Side-chain replacements in a nanobody against a bacterial helix-turn-helix protein

The target, an HTH cro/C1-type domain-containing protein: MKTTFGEYIRLLRNKNELTLTQLAAKLDLDSANLSKIENGKRDFDEKRLPKLAKIFKLNLTELRNEYVTDQIGKHIYETNCTKQLLQVAEEKAEYRRKLNKTLQA

The starting nanobody: QVQLVETGGGLVQPGGSLKLSCAASGSISRALFLGWYRQAPGKQRELVATMNAAGDTNSEDSVKGRFTISRDNAKNTVYLQMNSLKPEDTAVYYCNALITFGGANDYWGQGTQVTVSS

Residues are numbered sequentially along each chain, without antibody-specific numbering. The site spans the target's helical residues Tyr8, Leu11, Leu12, Lys15, Asn16, Phe56, Glu62 and Glu66, and its loop residues Met1, Lys2, Thr3, Glu17, Lys57 and Leu58. The binder starts with most of its contacts in the CDR3 loop, supported by CDR1 and CDR2. All structures and binding effects here are computed, not measured.

Design 1. Problem: What do Phe101Arg and Ala104Gln in CDR3 do to the starting nanobody? Solution: Predicted affinity is far lower, with no reliable placement on the target. Phe101 originally hydrogen-bonds through its backbone to target Lys2, and Ala104 does likewise to target Thr3 while resting against Tyr8. Arginine may be repelled by the lysine, or glutamine may fit poorly beside the ring.

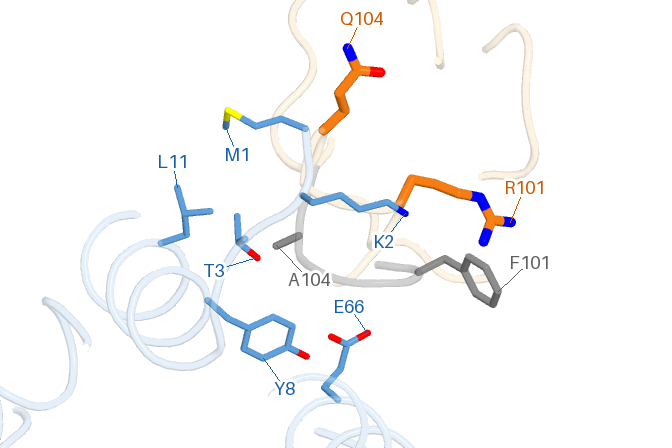
Ala104Gln and Phe101Arg, overlaid on the earlier pose near target Lys2, Thr3 and Tyr8, with old side chains gray, new ones orange and target residues blue. Dashes in these pictures mark polar contacts in a single prediction; some don't hold up in repeat predictions, and the text doesn't count them.

Design 2. Problem: How does the starting nanobody respond to Asn105Gly in CDR3? Solution: It is predicted to bind much worse, and its position becomes uncertain. Asn105 lies against target Met1 and hydrogen-bonds to its backbone. Glycine has no side chain for either job, which suggests that the starting loop relies on this attachment.

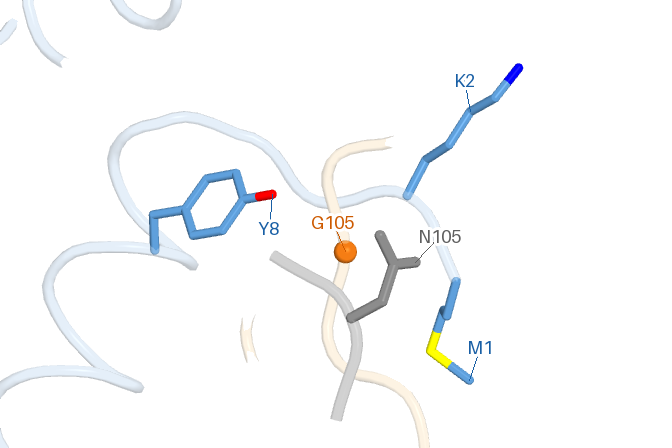
Asn105Gly near target Met1, Lys2 and Tyr8.

Design 3. Problem: What follows from Asp56Thr in CDR2 with Leu98Val and Gly103Asn in CDR3? Solution: The modelled interaction gets far weaker, so the starting nanobody stays. Asp56 only grazes target Lys57, but Leu98 presses on target Leu11 and the Gly103 backbone bonds to target Glu66. The shorter valine may fall short of the hydrophobic surface, though no dependable complex emerges to show this.

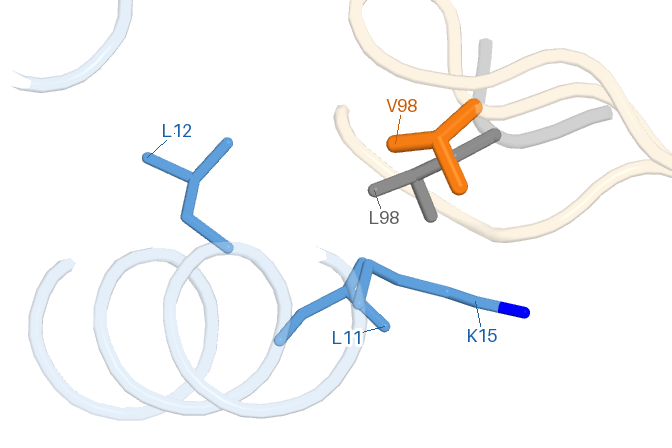
Leu98Val beside target Leu11, Leu12 and Lys15.

Design 4. Problem: How do Ala53Pro in CDR2 and Gly103Trp in CDR3 affect the starting nanobody? Solution: Predicted affinity is higher, making this the best design so far. Ala53 hardly reaches target Lys57, whereas Pro53 and its neighbor Ala54 now settle against it. Position 103 trades its backbone bond with target Glu66 for packing on target Lys2. The added contact with these lysines, whose long stems suit nonpolar rings, may outweigh the further loss of hydrogen bonds from binder Thr100 and Ala104.

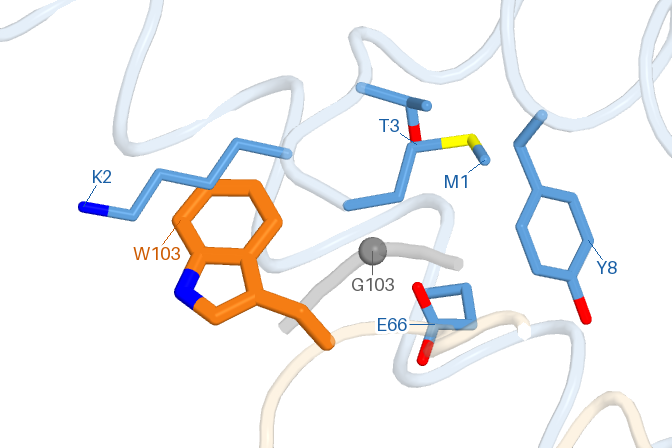
Gly103Trp among target Lys2, Thr3 and Glu66.

Design 5. Problem: Building on design 4, what comes of Phe33Tyr in CDR1 and Pro53Glu in CDR2? Solution: The pair is predicted to diminish binding sharply, leaving no trustworthy pose. Phe33 lies along target Lys15, and Pro53 along target Lys57. Glutamate might seem a natural partner for lysine, but it sacrifices proline's rigidity and nonpolar surface. The added tyrosine hydroxyl could also be responsible.

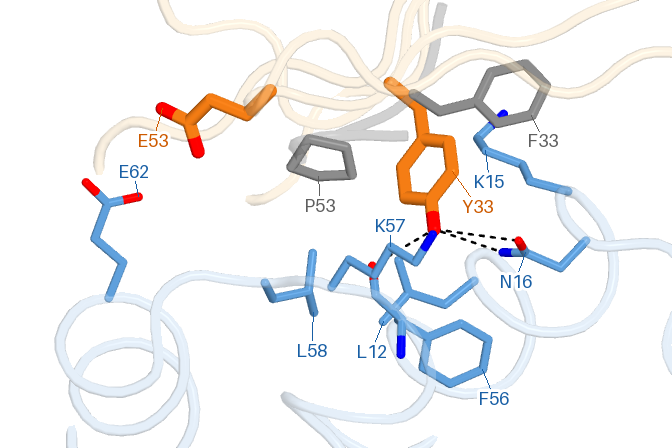
Phe33Tyr and Pro53Glu near target Lys15, Asn16 and Lys57.

Design 6. Problem: What if design 4 receives Phe33Trp in CDR1 and returns to glycine through Trp103Gly in CDR3? Solution: Predicted affinity drops steeply, and the binder has no clear docking position. Glycine removes the ring that covers target Lys2, while tryptophan enlarges the one facing target Lys15. Lost packing, crowding or both could account for the result.

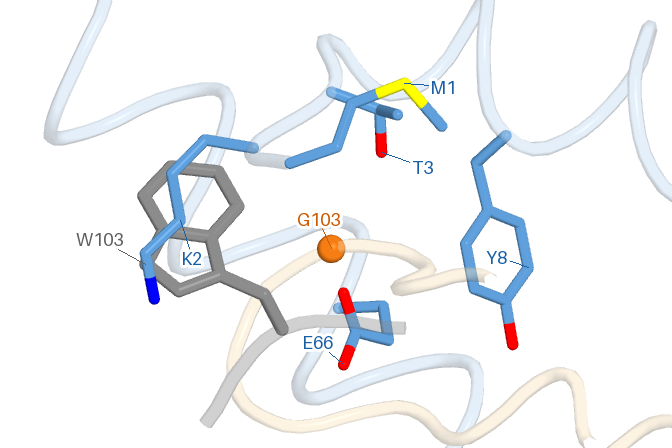
Trp103Gly near target Lys2, Thr3 and Glu66.

Design 7. Problem: Where do Asn52Arg in CDR2 and Leu98Phe in CDR3 lead? Solution: The nanobody is predicted to bind far worse than design 4, without a credible bound arrangement. Asn52 touches target Lys57, so arginine could bring two positive charges together. Leu98 sits against target Leu11, where a stiff aromatic ring may not fit.

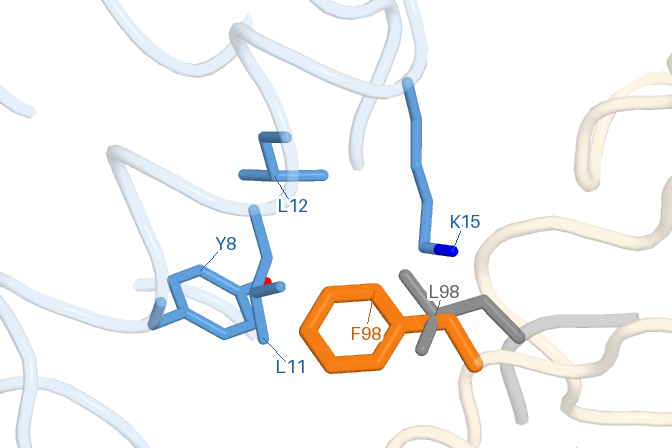
Leu98Phe facing target Tyr8, Leu11, Leu12 and Lys15.

Design 8. Problem: What is the effect of Asn96Arg and Asp106Glu, both in CDR3? Solution: The modelled interaction is much weaker than in design 4, and the pose is unresolved. Both original residues hold target Lys15, Asn96 by a hydrogen bond and Asp106 by a salt bridge. Arginine probably opposes the lysine's charge, and glutamate, though still acidic, may be too long.

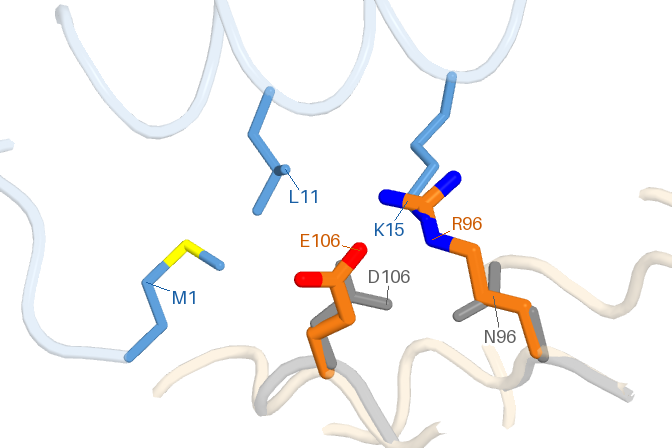
Asp106Glu and Asn96Arg, laid onto the earlier pose near target Leu11 and Lys15.

Design 9. Problem: How does design 4 fare with Thr100Arg in CDR3? Solution: This replacement is predicted to boost binding and is carried forward. Thr100 scarcely meets target Glu66, whereas the long, positive arginine forms a salt bridge with it and a hydrogen bond to target Tyr8. As the only replacement, it earns the credit, most likely through these new contacts.

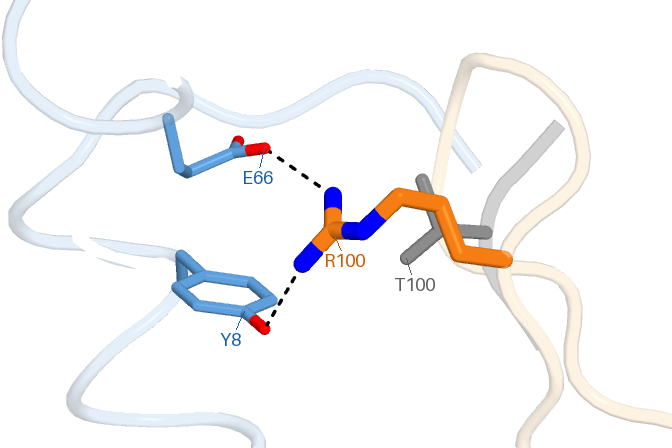
Thr100Arg with target Tyr8 and Glu66.

Design 10. Problem: What happens when design 9 takes Leu32Ala in CDR1 plus Ala104Val and Asn105Gly in CDR3? Solution: The modelled interaction gets stronger, and all three are kept. Ala32 rests on target Tyr8, which Leu32 by now only brushes. Val104 retains packing on that ring, adds packing and a backbone bond to target Glu66, and pairs its backbone with target Thr3 instead of Met1. Binder Leu98 extends onto target Tyr8 and Leu12, although Arg100 loses its hydrogen bond to Tyr8. A snugger overall fit is a plausible cause. Asn105Gly, costly in design 2, may be tolerated because Asn105 has already lost most of its hold on target Met1.

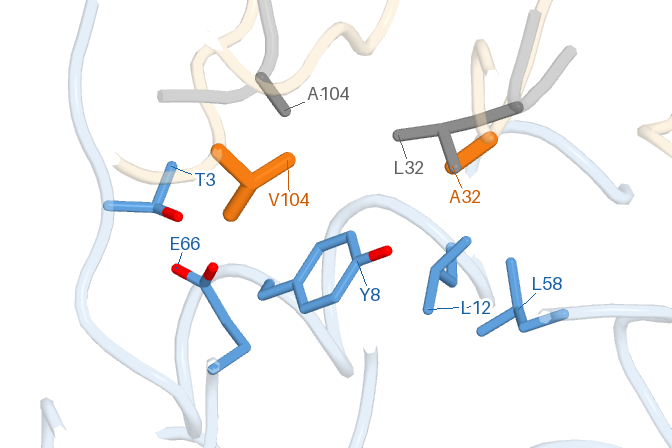
Ala104Val and Leu32Ala around target Thr3, Tyr8 and Glu66.

Design 11. Problem: Starting from design 10, what do Asn96Arg and Val104Phe in CDR3 bring? Solution: Predicted affinity is much lower, with no convincing complex. Val104 fits among target Thr3, Tyr8 and Glu66, a space that may be too tight for phenylalanine. Arginine again displaces a hydrogen-bond partner of target Lys15, so either replacement could be the cause.

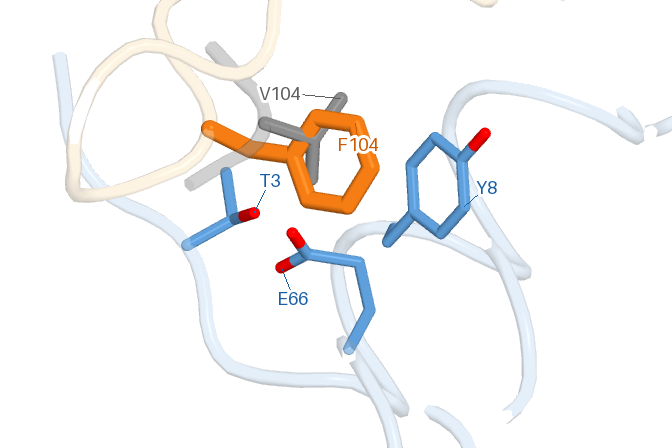
Val104Phe amid target Thr3, Tyr8 and Glu66.

Design 12. Problem: How do Asn58Leu in CDR2 and Tyr107Ala in CDR3 compare with design 10? Solution: They are predicted to diminish binding greatly. Asn58 skims target Glu17 and Tyr107 hydrogen-bonds to target Lys2, but neither new residue keeps a lasting contact. Binder residues 101, 103 and 104 also lose backbone bonds to target Lys2 and Thr3, hinting that the tyrosine helps support the loop.

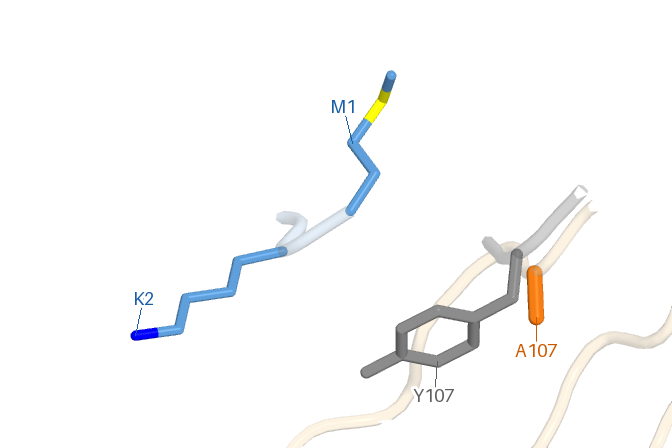
Tyr107Ala near target Met1 and Lys2.

Design 13. Problem: What results from giving design 10 Asn58Lys in CDR2 and Phe101Asp in CDR3? Solution: It is predicted to bind better and becomes the best design so far. Lys58 turns a glancing contact with target Glu17 into a salt bridge, perhaps offsetting the nearby negative charge of binder Glu60. Asp101 keeps the backbone bond to target Lys2 and may suit its charge, though it forms no salt bridge. Binder Trp103 and Tyr107 lose their hydrogen bonds to that lysine, so those appear dispensable here.

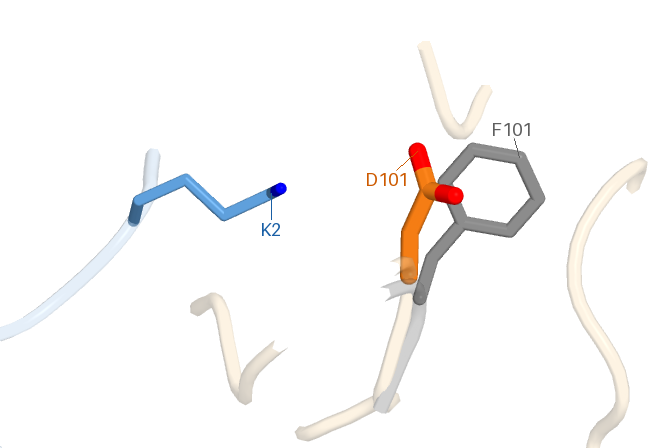
Phe101Asp beside target Lys2.

Design 14. Problem: How does design 13 respond to Asn96Tyr and Asp106Ser in CDR3? Solution: The modelled interaction weakens drastically, and no pose can be trusted. Asn96 hydrogen-bonds to target Lys15, while Asp106 forms a salt bridge with it, touches target Leu11 and pairs backbones with target Met1. Serine gives up the charge, and tyrosine may be too bulky to replace the hydrogen bond.

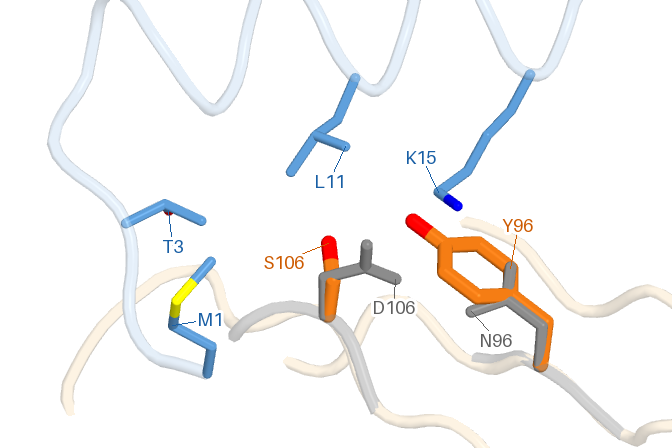
Asp106Ser and Asn96Tyr, superimposed on the earlier pose near target Met1, Leu11 and Lys15.

Design 15. Problem: What does Gly105Phe in CDR3 do on its own? Solution: Predicted affinity is lower than for design 13. Glycine makes only faint contact with the target's first residues, whereas phenylalanine packs against target Met1 and Lys2. However, binder Asp101 and Val104 lose their backbone bonds to target Lys2 and Thr3. The ring seems to gain contact by pushing the loop out of alignment.

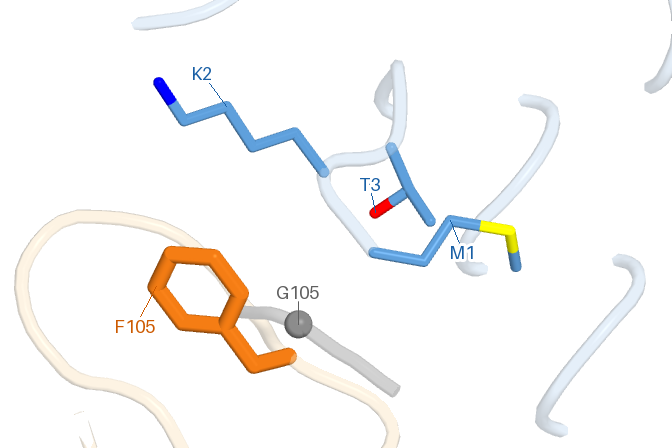
Gly105Phe against target Met1, Lys2 and Thr3.

Design 16. Problem: What is the outcome of Phe33Trp in CDR1 with Leu98Ile in CDR3? Solution: Binding is predicted to be far worse than for design 13. Trp33 keeps the contact with target Lys15 and adds Asn16. Ile98 still touches target Leu11 and Lys15 but loses Tyr8 and Leu12, suggesting that leucine's shape matters. Binder Leu47 also leaves target Glu17, and Asp101 loses its bond to target Lys2.

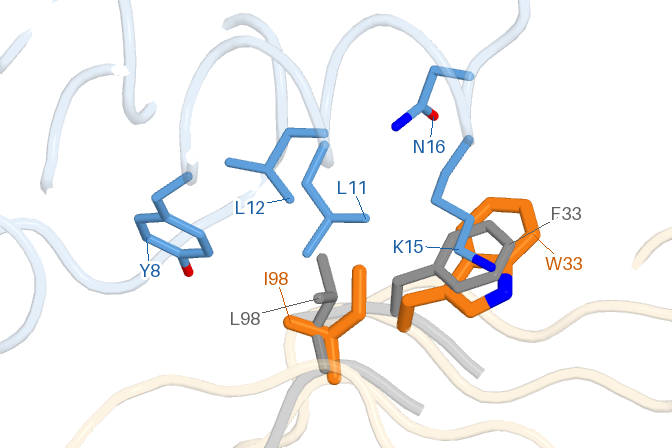
Leu98Ile and Phe33Trp near target Tyr8, Leu11, Leu12, Lys15 and Asn16.

Design 17. Problem: How do Ala32Leu in CDR1, Asn52Arg in CDR2 and Gly102Tyr in CDR3 change design 13? Solution: The modelled interaction gets much weaker. Leu32 meets target Tyr8 as alanine does. Arg52 swaps slight contact with target Lys57 for a hydrogen bond to Asn16, and Tyr102 finds no steady partner where glycine grazes target Glu66. Binder Pro53 and Ala54 come away from target Lys57, and Leu98 from target Leu11, so the larger side chains may shift the binder.

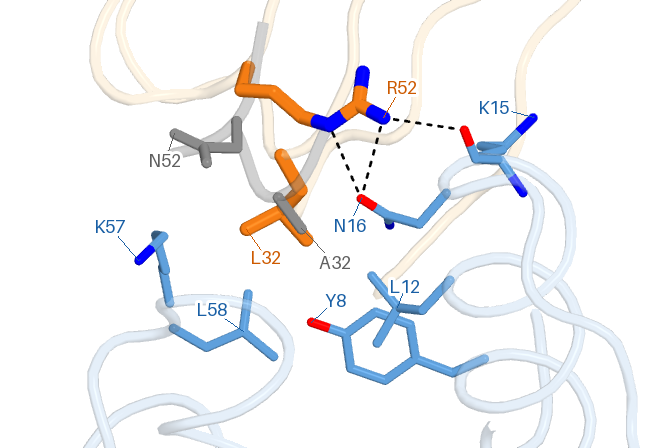
Ala32Leu and Asn52Arg near target Tyr8, Asn16 and Lys57.

Design 13 is the best overall and is predicted to bind far better than the starting nanobody. It carries Leu32Ala, Ala53Pro, Asn58Lys, Thr100Arg, Phe101Asp, Gly103Trp, Ala104Val and Asn105Gly.

Its sequence: QVQLVETGGGLVQPGGSLKLSCAASGSISRAAFLGWYRQAPGKQRELVATMNPAGDTKSEDSVKGRFTISRDNAKNTVYLQMNSLKPEDTAVYYCNALIRDGWVGDYWGQGTQVTVSS

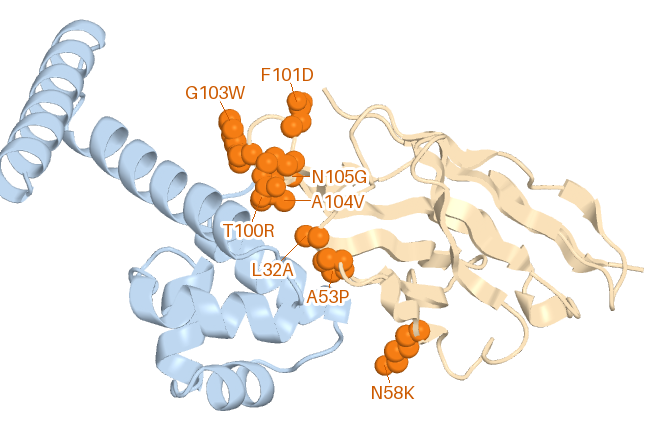
The final complex, with the target pale blue, the binder pale orange and side chains that differ from the start as orange spheres.

The predictions favor a binder with Leu98 on the target's Tyr8, Leu11 and Leu12 patch, and compact nonpolar residues at 32 and 104 against Tyr8. They favor surrounding target Lys15 with Phe33, Asn96 and Asp106, and meeting target Glu62, Glu17 and Glu66 with positive side chains at 30, 58 and 100. Pro53 and Trp103 supply packing on target Lys57 and Lys2, while backbone bonds from 101, 104 and 106 hold the target's N-terminus.

The predictions disfavor a bulky ring at 105, where glycine suits the remodelled loop. Designs that alter 33, 96, 98 or 106, put arginine at 52 or 101, or strip the ring from 107 all have much lower predicted affinity, although those replacements always come with others, so their individual costs remain uncertain.